Biochemist: The target is the bacterial S23 ribosomal protein.

Target sequence: MSQSSYKDLIAWQKGMGLVAAIYDATEGFPPHEQFGLVSQMRRAAVSVPSNIAEGKAHYSNRDFVRFLRHARGSLAEIETQVLIAQQRQYLPATTTTKLTQQLDELGRILSGLINSLKERERAQDPELGTQD

Starting minibinder: SRELARAFVQVFEHAARSNNEALRELAEKYEPIYRKAAAGEELSEEERQEAKAMFDDMDRLVEREIERQ

Structure prediction before any mutation:
């Protein structure tokens, strides 16, 4: 019943939207990418909300932060893949801009959530406040 | 698409185990509809509308949580 509770839900909600956006964006990629870039992008997108939900299943903020860091890593992976797809002309610039904006927004939400959880862990165990 | 529905089922399986009640409730509501779609089964018009409304339902839950603050 803290503010981090609804921010978890926002992050998860945005992650689900990202999954839909990536599946839509990759639908027109050439067949030779189906087991390459398409598969990689879709797997990375799914991992974002999956890690948010998985991390929330744990009782400690330290564990939750670990899962959120994995989700943030997946966002960085997707961003690189989106830029590669644009360079190969699989994505128009307008789609790349929209996806990058979604990725940036979710990245800020995840970073804010991680920082909030680390502050709570520092209050309970000051030695952990030196991580990240 | 069936592929997207399978992706959402995977995410809902994780959400169903969450300590977050709102995530569990969303998963309980939407996993069966998306699982049916992922299996290729015919959805009723009502089921299709509920599947499309999943993001609206998430928005409403977020608004409800904000109001509780």
């Amino acid at each position: 019943m803290s503010q981090s509770s609804y921010k978890d839900l926002i992050a998860w909600q945005k992650g689900m939207g990202l999954v839909a956006a990536i599946y839509d964006a990759t639908e027109g990629f050439p067949p030779h990418e189906q087991f390459g870039l398409v598969s990689q992008m879709r797997r990375a997108a799914v991992s974002v909300p999956s890690n948010i939900a998985e991390g929330k299943a744990h009782y400690s903020n330290r564990d939750f932060v670990r899962f959120l860091r994995h989700a943030r890593g997946s966002l960085a992976e997707i961003e690189t893949q989106v830029l590669i797809a644009q360079q190969r002309q699989y994505l128009p610039a307008t789609t790349t801009t929209k996806l990058t904006q979604q990725l940036d927004e979710l990245g800020r939400i995840l970073s804010g959530l991680i920082n909030s959880l680390k502050e709570r862990e520092r209050a309970q165990d000051p030695e952990l406040g030196t991580q990240d | 698409s069936r592929e997207l529905a399978r992706a959402f089922v995977q995410v809902f399986e994780h959400a169903a185990r969450s300590n977050n009640e709102a995530l569990r409730e969303l998963a309980e509501k939407y996993e069966p509809i998306y699982r049916k779609a992922a299996a290729g089964e015919e959805l009723s018009e009502e089921e299709r509308q509920e599947a499309k409304a999943m993001f609206d339902d998430m928005d409403r839950l977020v608004e409800r949580e904000i109001e509780r603050q």

Structural biologist: None of these binders has been made or assayed, so every structure and outcome is a prediction.

Biochemist: How's binding affected by V to W at binder position 11?

Structural biologist: Very negatively, in the prediction. The valine sits against target W12, M16 and P49, and with tryptophan no reliable bound arrangement emerges. The large ring probably doesn't fit.

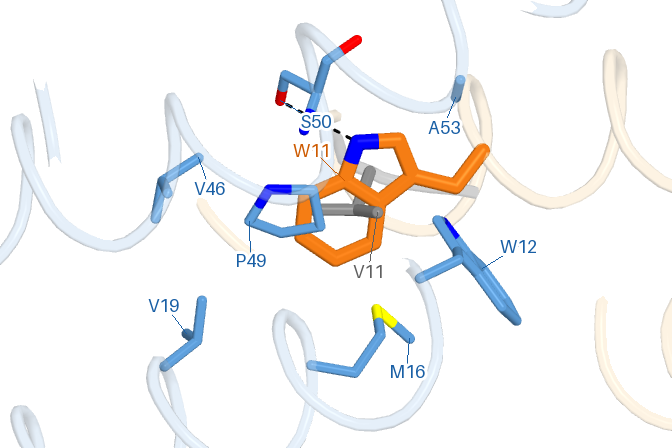
V to W at position 11, with the old side chain gray, the new one orange and target residues, including W12, M16 and P49, blue. These views use one predicted model apiece and draw its polar contacts as dashes; the description keeps to bonds found in a majority of the models.

Biochemist: What's the verdict on A to L at position 7, F to M at 8 and A to F at 15?

Structural biologist: Unfavourable, with much weaker predicted binding. In the parent, A7 meets target Y23, F8 meets target M16 and V19, and A15 grazes target W12 and A53. The variant can't be placed reliably. Enlarging both alanines may crowd the interface.

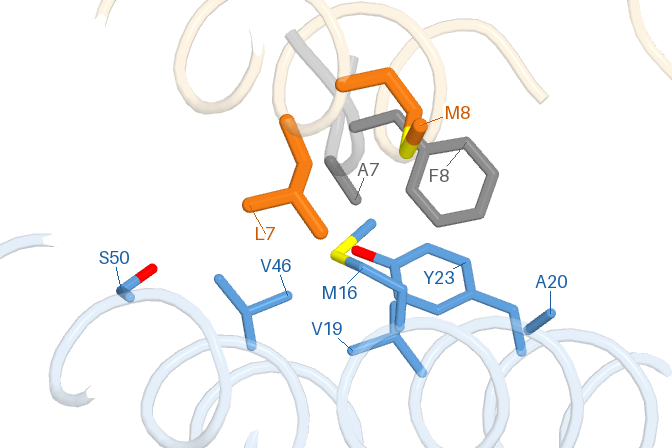
A to L at position 7 and F to M at 8, near target M16, V19 and Y23.

Biochemist: Evaluate the effect on affinity of R to A at position 17 and M to I at 54.

Structural biologist: Predicted affinity decreases. Position 17 skims target A57 either way, while 54 loses a faint touch on target M16. Such small changes don't explain the drop.

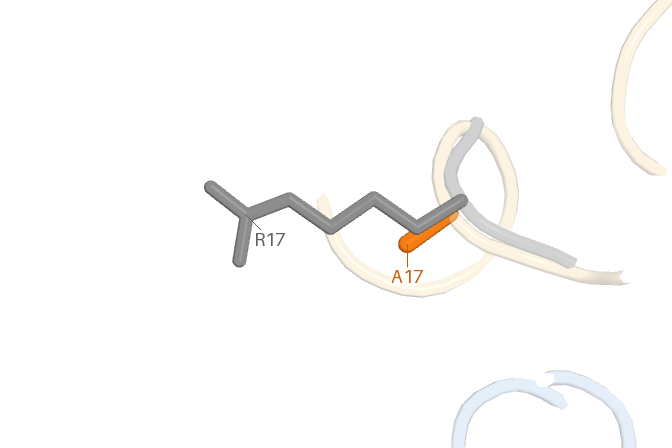
R to A at position 17, with no target residue close enough to draw.

Biochemist: I only have budget for variants that improve binding. Does E to V at position 3, with S to Y at 18 and M to T at 58, qualify?

Structural biologist: It doesn't; predicted binding plunges, and the docking becomes uncertain. The mutations remove E3's salt bridge to target R42 and shorten the side chain lying against target W12, Q13 and M16. Either could matter, as could the bulky tyrosine in the loop.

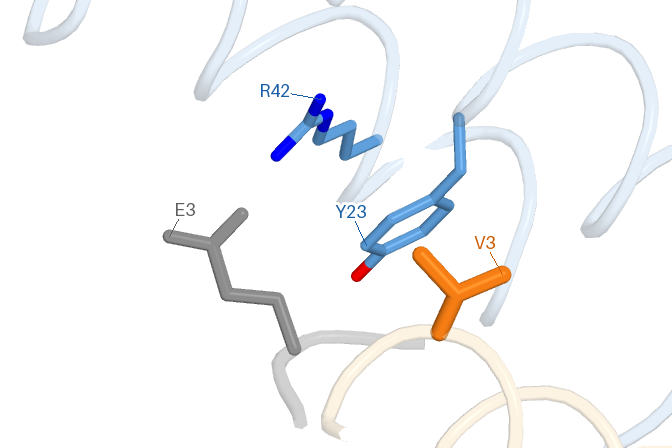
E to V at position 3, overlaid on the parent's pose beside target Y23 and R42.

Biochemist: How's binding affected by A to M at position 7, E to V at 65 and I to W at 66?

Structural biologist: It's predicted to suffer badly. The parent's A7 rests on target Y23, and its E65 and I66 on target Y6. No convincing complex forms, perhaps through crowding at 7 or 66.

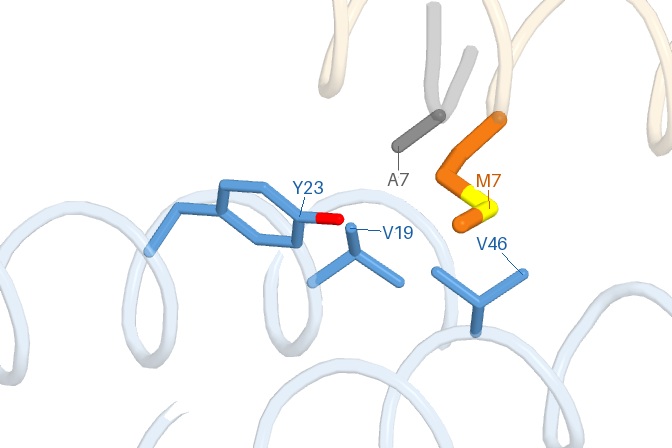
A to M at position 7, near target V19, Y23 and V46.

Biochemist: What's the verdict on S to V at position 18?

Structural biologist: Neutral. Predicted binding is about the same, so the parent stays. Valine settles against target A57, which serine only brushes. Binder E65 gains target L9 while binder H14 loses target S50, so the changes may cancel.

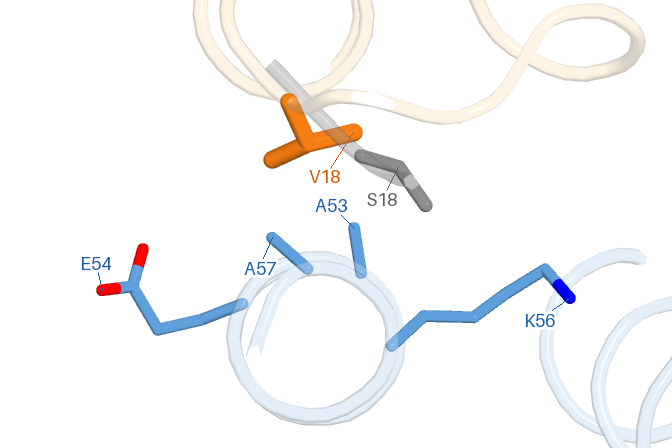
S to V at position 18, near target A53, K56 and A57.

Biochemist: Evaluate L to E at position 4, F to E at 8 and R to N at 17.

Structural biologist: Computed affinity falls steeply. Binder L4 and F8 cover a hydrophobic patch of target M16, V19, A20 and Y23. Burying carboxylates there is probably costly, and the variant finds no dependable fit.

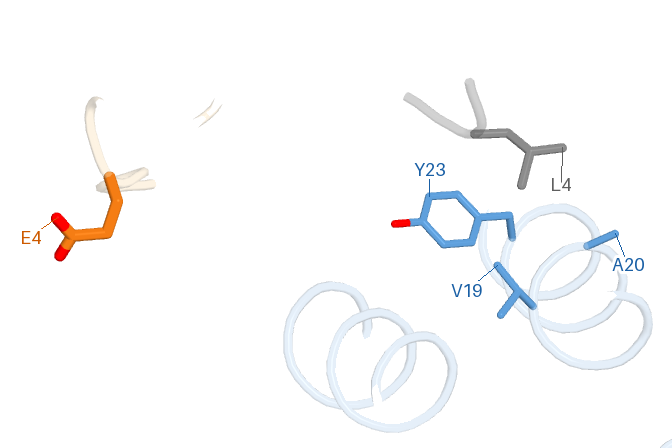
L to E at position 4, overlaid on the parent's pose beside target V19, A20 and Y23.

Biochemist: Does V to T at position 11 qualify for my budget?

Structural biologist: It qualifies; predicted binding goes up, and this becomes the parent. Threonine keeps valine's contacts with target M16 and P49 but drops W12. Unlike tryptophan, it preserves the small, branched shape, though the contacts don't explain the gain.

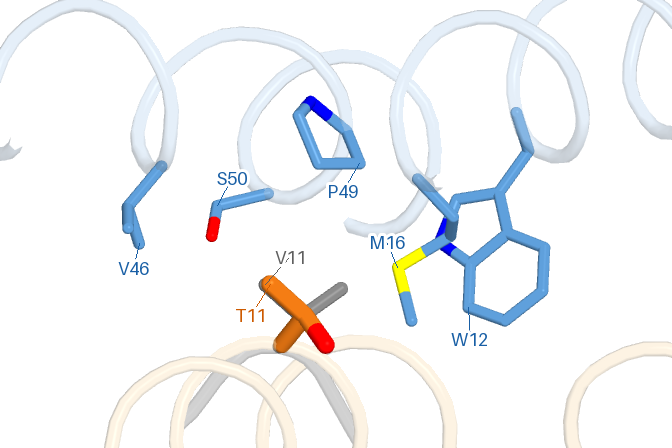
V to T at position 11, near target W12, M16 and P49.

Biochemist: How's binding affected by N to I at position 19 and L to W at 26?

Structural biologist: Very negatively, as modelled. The parent's N19 hydrogen-bonds to the backbone of target K56, which an isoleucine side chain can't do, and tryptophan adds bulk near target L9 and W12. Either might be why the variant has no clear placement.

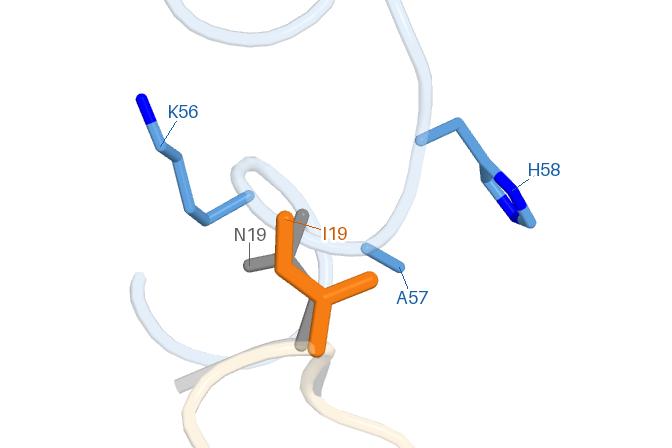
N to I at position 19, overlaid on the parent's pose beside target K56, A57 and H58.

Biochemist: What's the verdict on L to F at position 4 and L to M at 61?

Structural biologist: Unfavourable, with far weaker binding expected. Position 4 keeps target A20 and Y23 but loses V19, while 61 still just grazes target L9. Binder T11 regains target W12, but binder H14 loses its hydrogen bond to target E54, and binder F55 leaves target M16 and G17. That suggests the whole binder shifts.

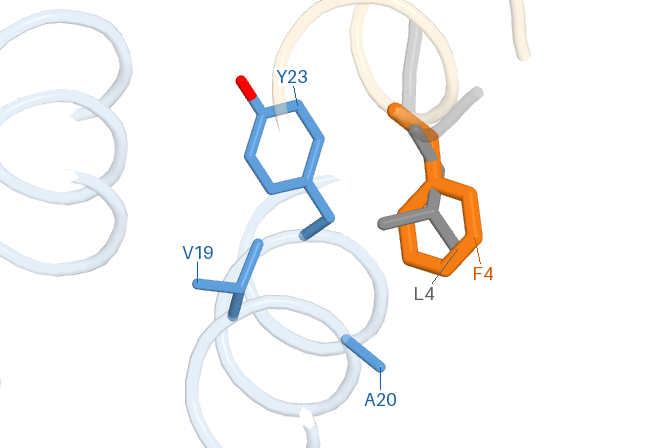
L to F at position 4, near target V19, A20 and Y23.

Biochemist: Evaluate the effect of R to W at position 17 and N to R at 19.

Structural biologist: Predicted affinity decreases sharply, with no trustworthy complex. Binder R17 hardly reaches target E54 and A57, whereas N19 bonds to the target's K56 backbone. Losing that asparagine is again a suspect, but it isn't changed alone.

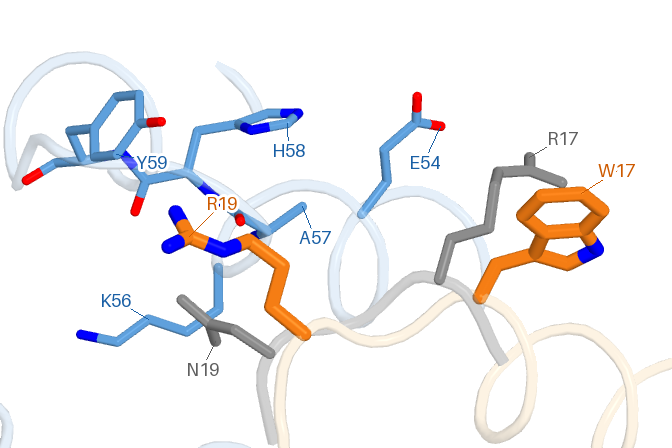
R to W at position 17 and N to R at 19, overlaid on the parent's pose beside target E54, K56 and A57.

Biochemist: Does I to R at position 66 earn a place in my budget?

Structural biologist: It does; modelled binding improves, and the mutation is carried forward. Both side chains lie against target Y6. Arginine may keep that packing while presenting a charged tip to water, but no new contact accounts for the gain.

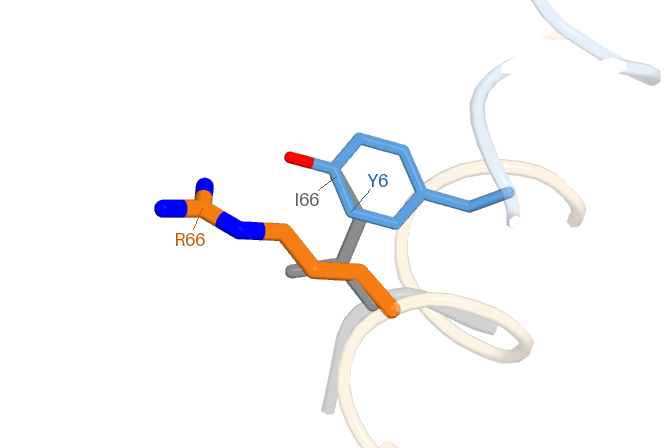
I to R at position 66, beside target Y6.

Biochemist: How's binding affected by M to F at position 54?

Structural biologist: Negatively, by the prediction. Methionine has no lasting contact here, while phenylalanine reaches target W12 and M16, and binder N20 gains hydrogen bonds to target S5. However, binder L23 loses target L9 and binder M58 loses target M16. The ring may displace better packing than it supplies.

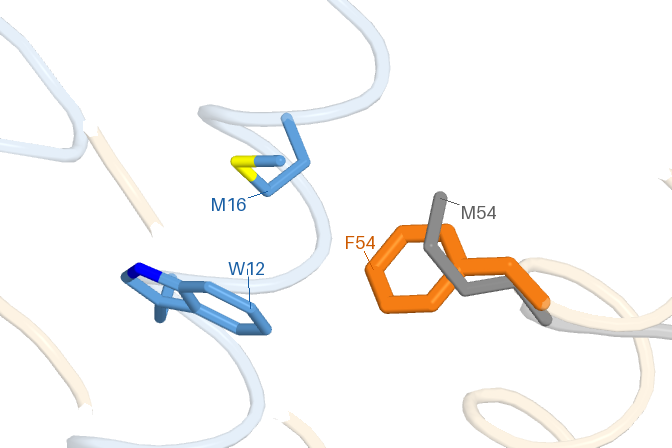
M to F at position 54, near target W12 and M16.

Biochemist: What's the verdict on E to A at position 3 and V to I at 62?

Structural biologist: Favourable: predicted binding improves, and both join the parent. Alanine keeps target Y23 but gives up the salt bridge to target R42. Isoleucine adds target Q13 to valine's contacts with L9 and I10, and binder E65 picks up target L9. Fuller packing may be responsible, though neither mutation is isolated.

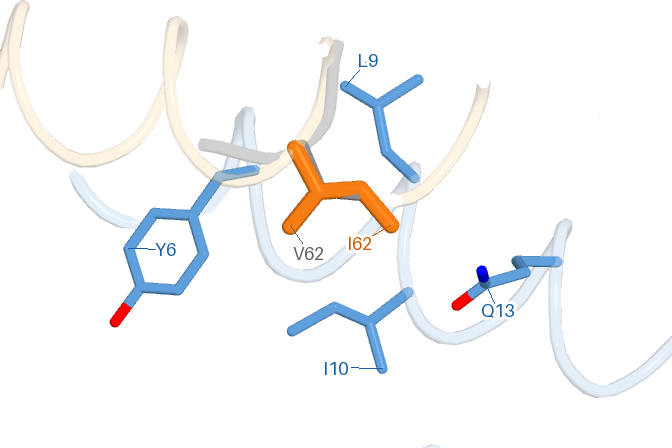
V to I at position 62, near target L9, I10 and Q13.

Biochemist: Evaluate the effect of Q to F at position 69.

Structural biologist: Expected affinity decreases. Glutamine brushes target Q3, S5 and Y6, while phenylalanine holds on to nothing. A polar residue probably suits this end of the chain better.

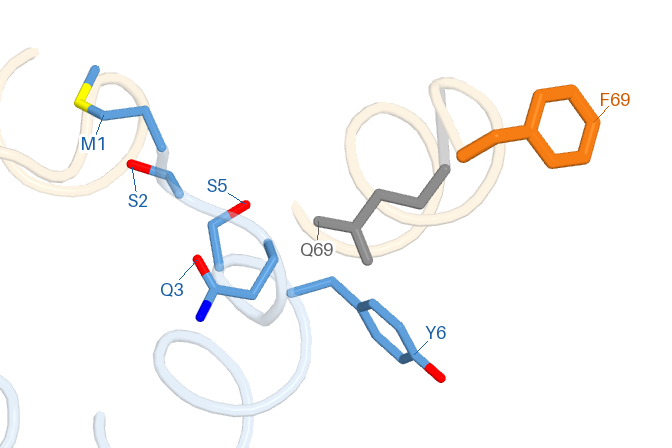
Q to F at position 69, near target Q3, S5 and Y6.

Biochemist: Is R to E at position 64 worth my budget?

Structural biologist: It isn't; predicted binding goes far down, and the docking is unresolved. Binder R64 has no persistent target contact, so the interface offers no explanation. Reversing the charge might unsettle the binder's own acid-rich helix.

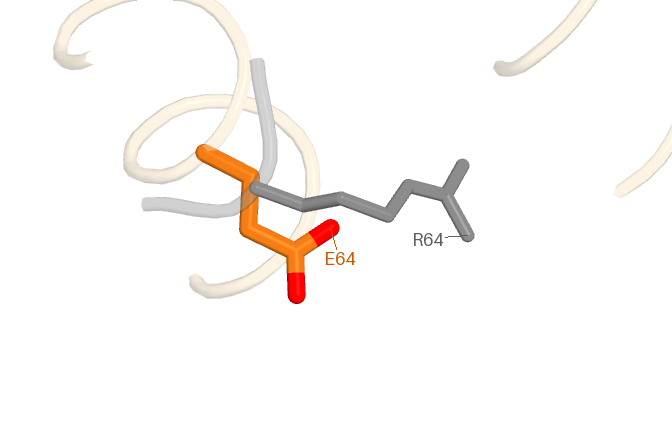
R to E at position 64, overlaid on the parent's pose with no target residue close enough to draw.

Biochemist: How's binding affected by F to L at position 12, H to V at 14 and A to G at 22?

Structural biologist: Positively, in the prediction, making this the parent. Leucine retains target W12 and M16. Valine trades histidine's contact with target S50 and hydrogen bond to E54 for packing against target A53 and E54. Position 22 lets go of target L9, and binder L61 takes it up. Smaller side chains may seat the helices better, but the credit can't be divided.

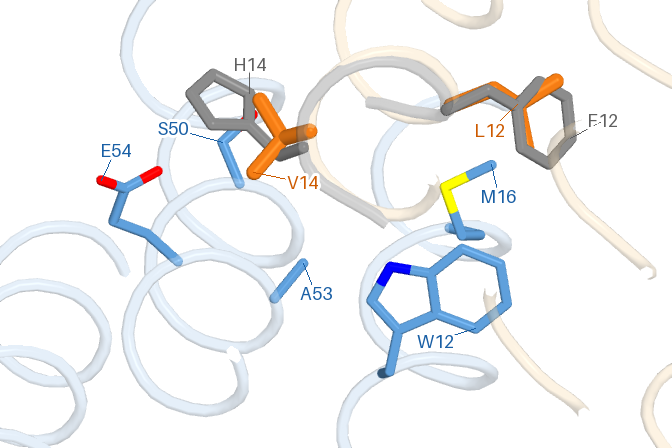
F to L at position 12 and H to V at 14, near target W12, M16, A53 and E54.

Biochemist: What's the verdict on Q to F at position 10, S to D at 18 and E to I at 65?

Structural biologist: Unfavourable, with much weaker computed binding. In the parent, Q10 lies on target V46, S18 skims target K56 and A57, and E65 meets target Y6 and L9. With no credible complex for the variant, the cause stays open.

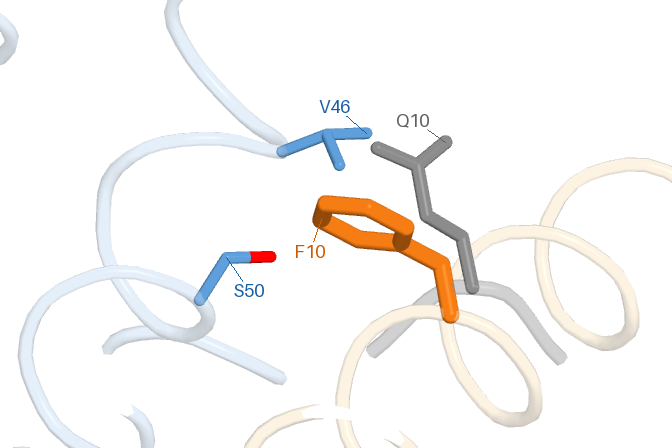
Q to F at position 10, overlaid on the parent's pose beside target V46 and S50.

Biochemist: Evaluate the effect of Q to V at position 10.

Structural biologist: Predicted affinity drops heavily. Glutamine rests against target V46, and with valine the binder has no assured placement. A short, branched side chain may lack the reach, or suit the helix less well.

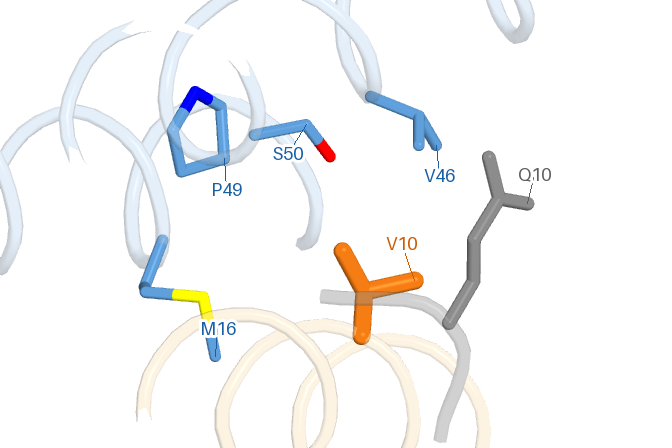
Q to V at position 10, overlaid on the parent's pose beside target V46, P49 and S50.

Biochemist: Which design comes out best overall?

Structural biologist: The current parent, predicted to bind far better than the start, with a confidently modelled interface. It carries E to A at position 3, V to T at 11, F to L at 12, H to V at 14, V to I at 62, I to R at 66, and A to G at 22.

Final sequence: SRALARAFVQTLEVAARSNNEGLRELAEKYEPIYRKAAAGEELSEEERQEAKAMFDDMDRLIERERERQ

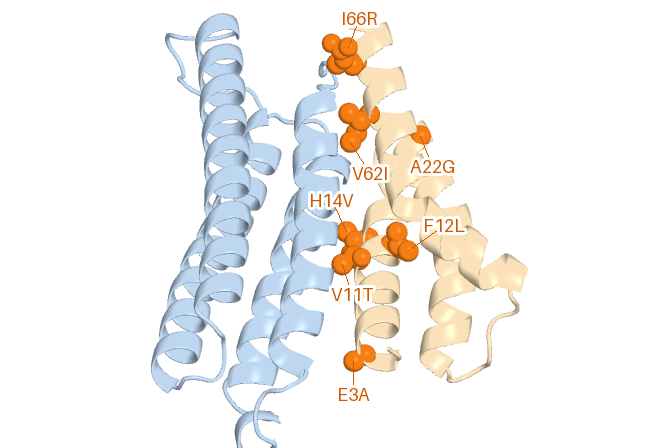
The whole final complex, with the target pale blue, the binder pale orange and side chains that differ from the start as orange spheres.

Biochemist: So what does this target want from a binder?

Structural biologist: The predictions favour closely fitted, mostly hydrophobic packing. On the binder's first helix, L4, F8 and L12 cover target W12, M16, V19, A20 and Y23. Compact residues surround them: alanines at 3, 7 and 15, threonine at 11 and valine at 14. From the other helices, nonpolar L23, L26, F55, M58, L61 and I62 cover the target's helical face from L9 to G17.

They also favour keeping several polar binder residues: Q10 against target V46, N19 bonding to the target's K56 backbone, D59 bonding to target Q13, E65 and R66 along target Y6, and Q69 by target S4 and S5. The salt bridge to target R42 appears dispensable.

Single mutations argue against tryptophan at binder position 11, valine at 10, phenylalanine at 54 or 69, and glutamate at 64. Combined mutations suggest, less firmly, avoiding charge at 4 and 8, extra bulk at 4, 7 and 15, and replacing N19.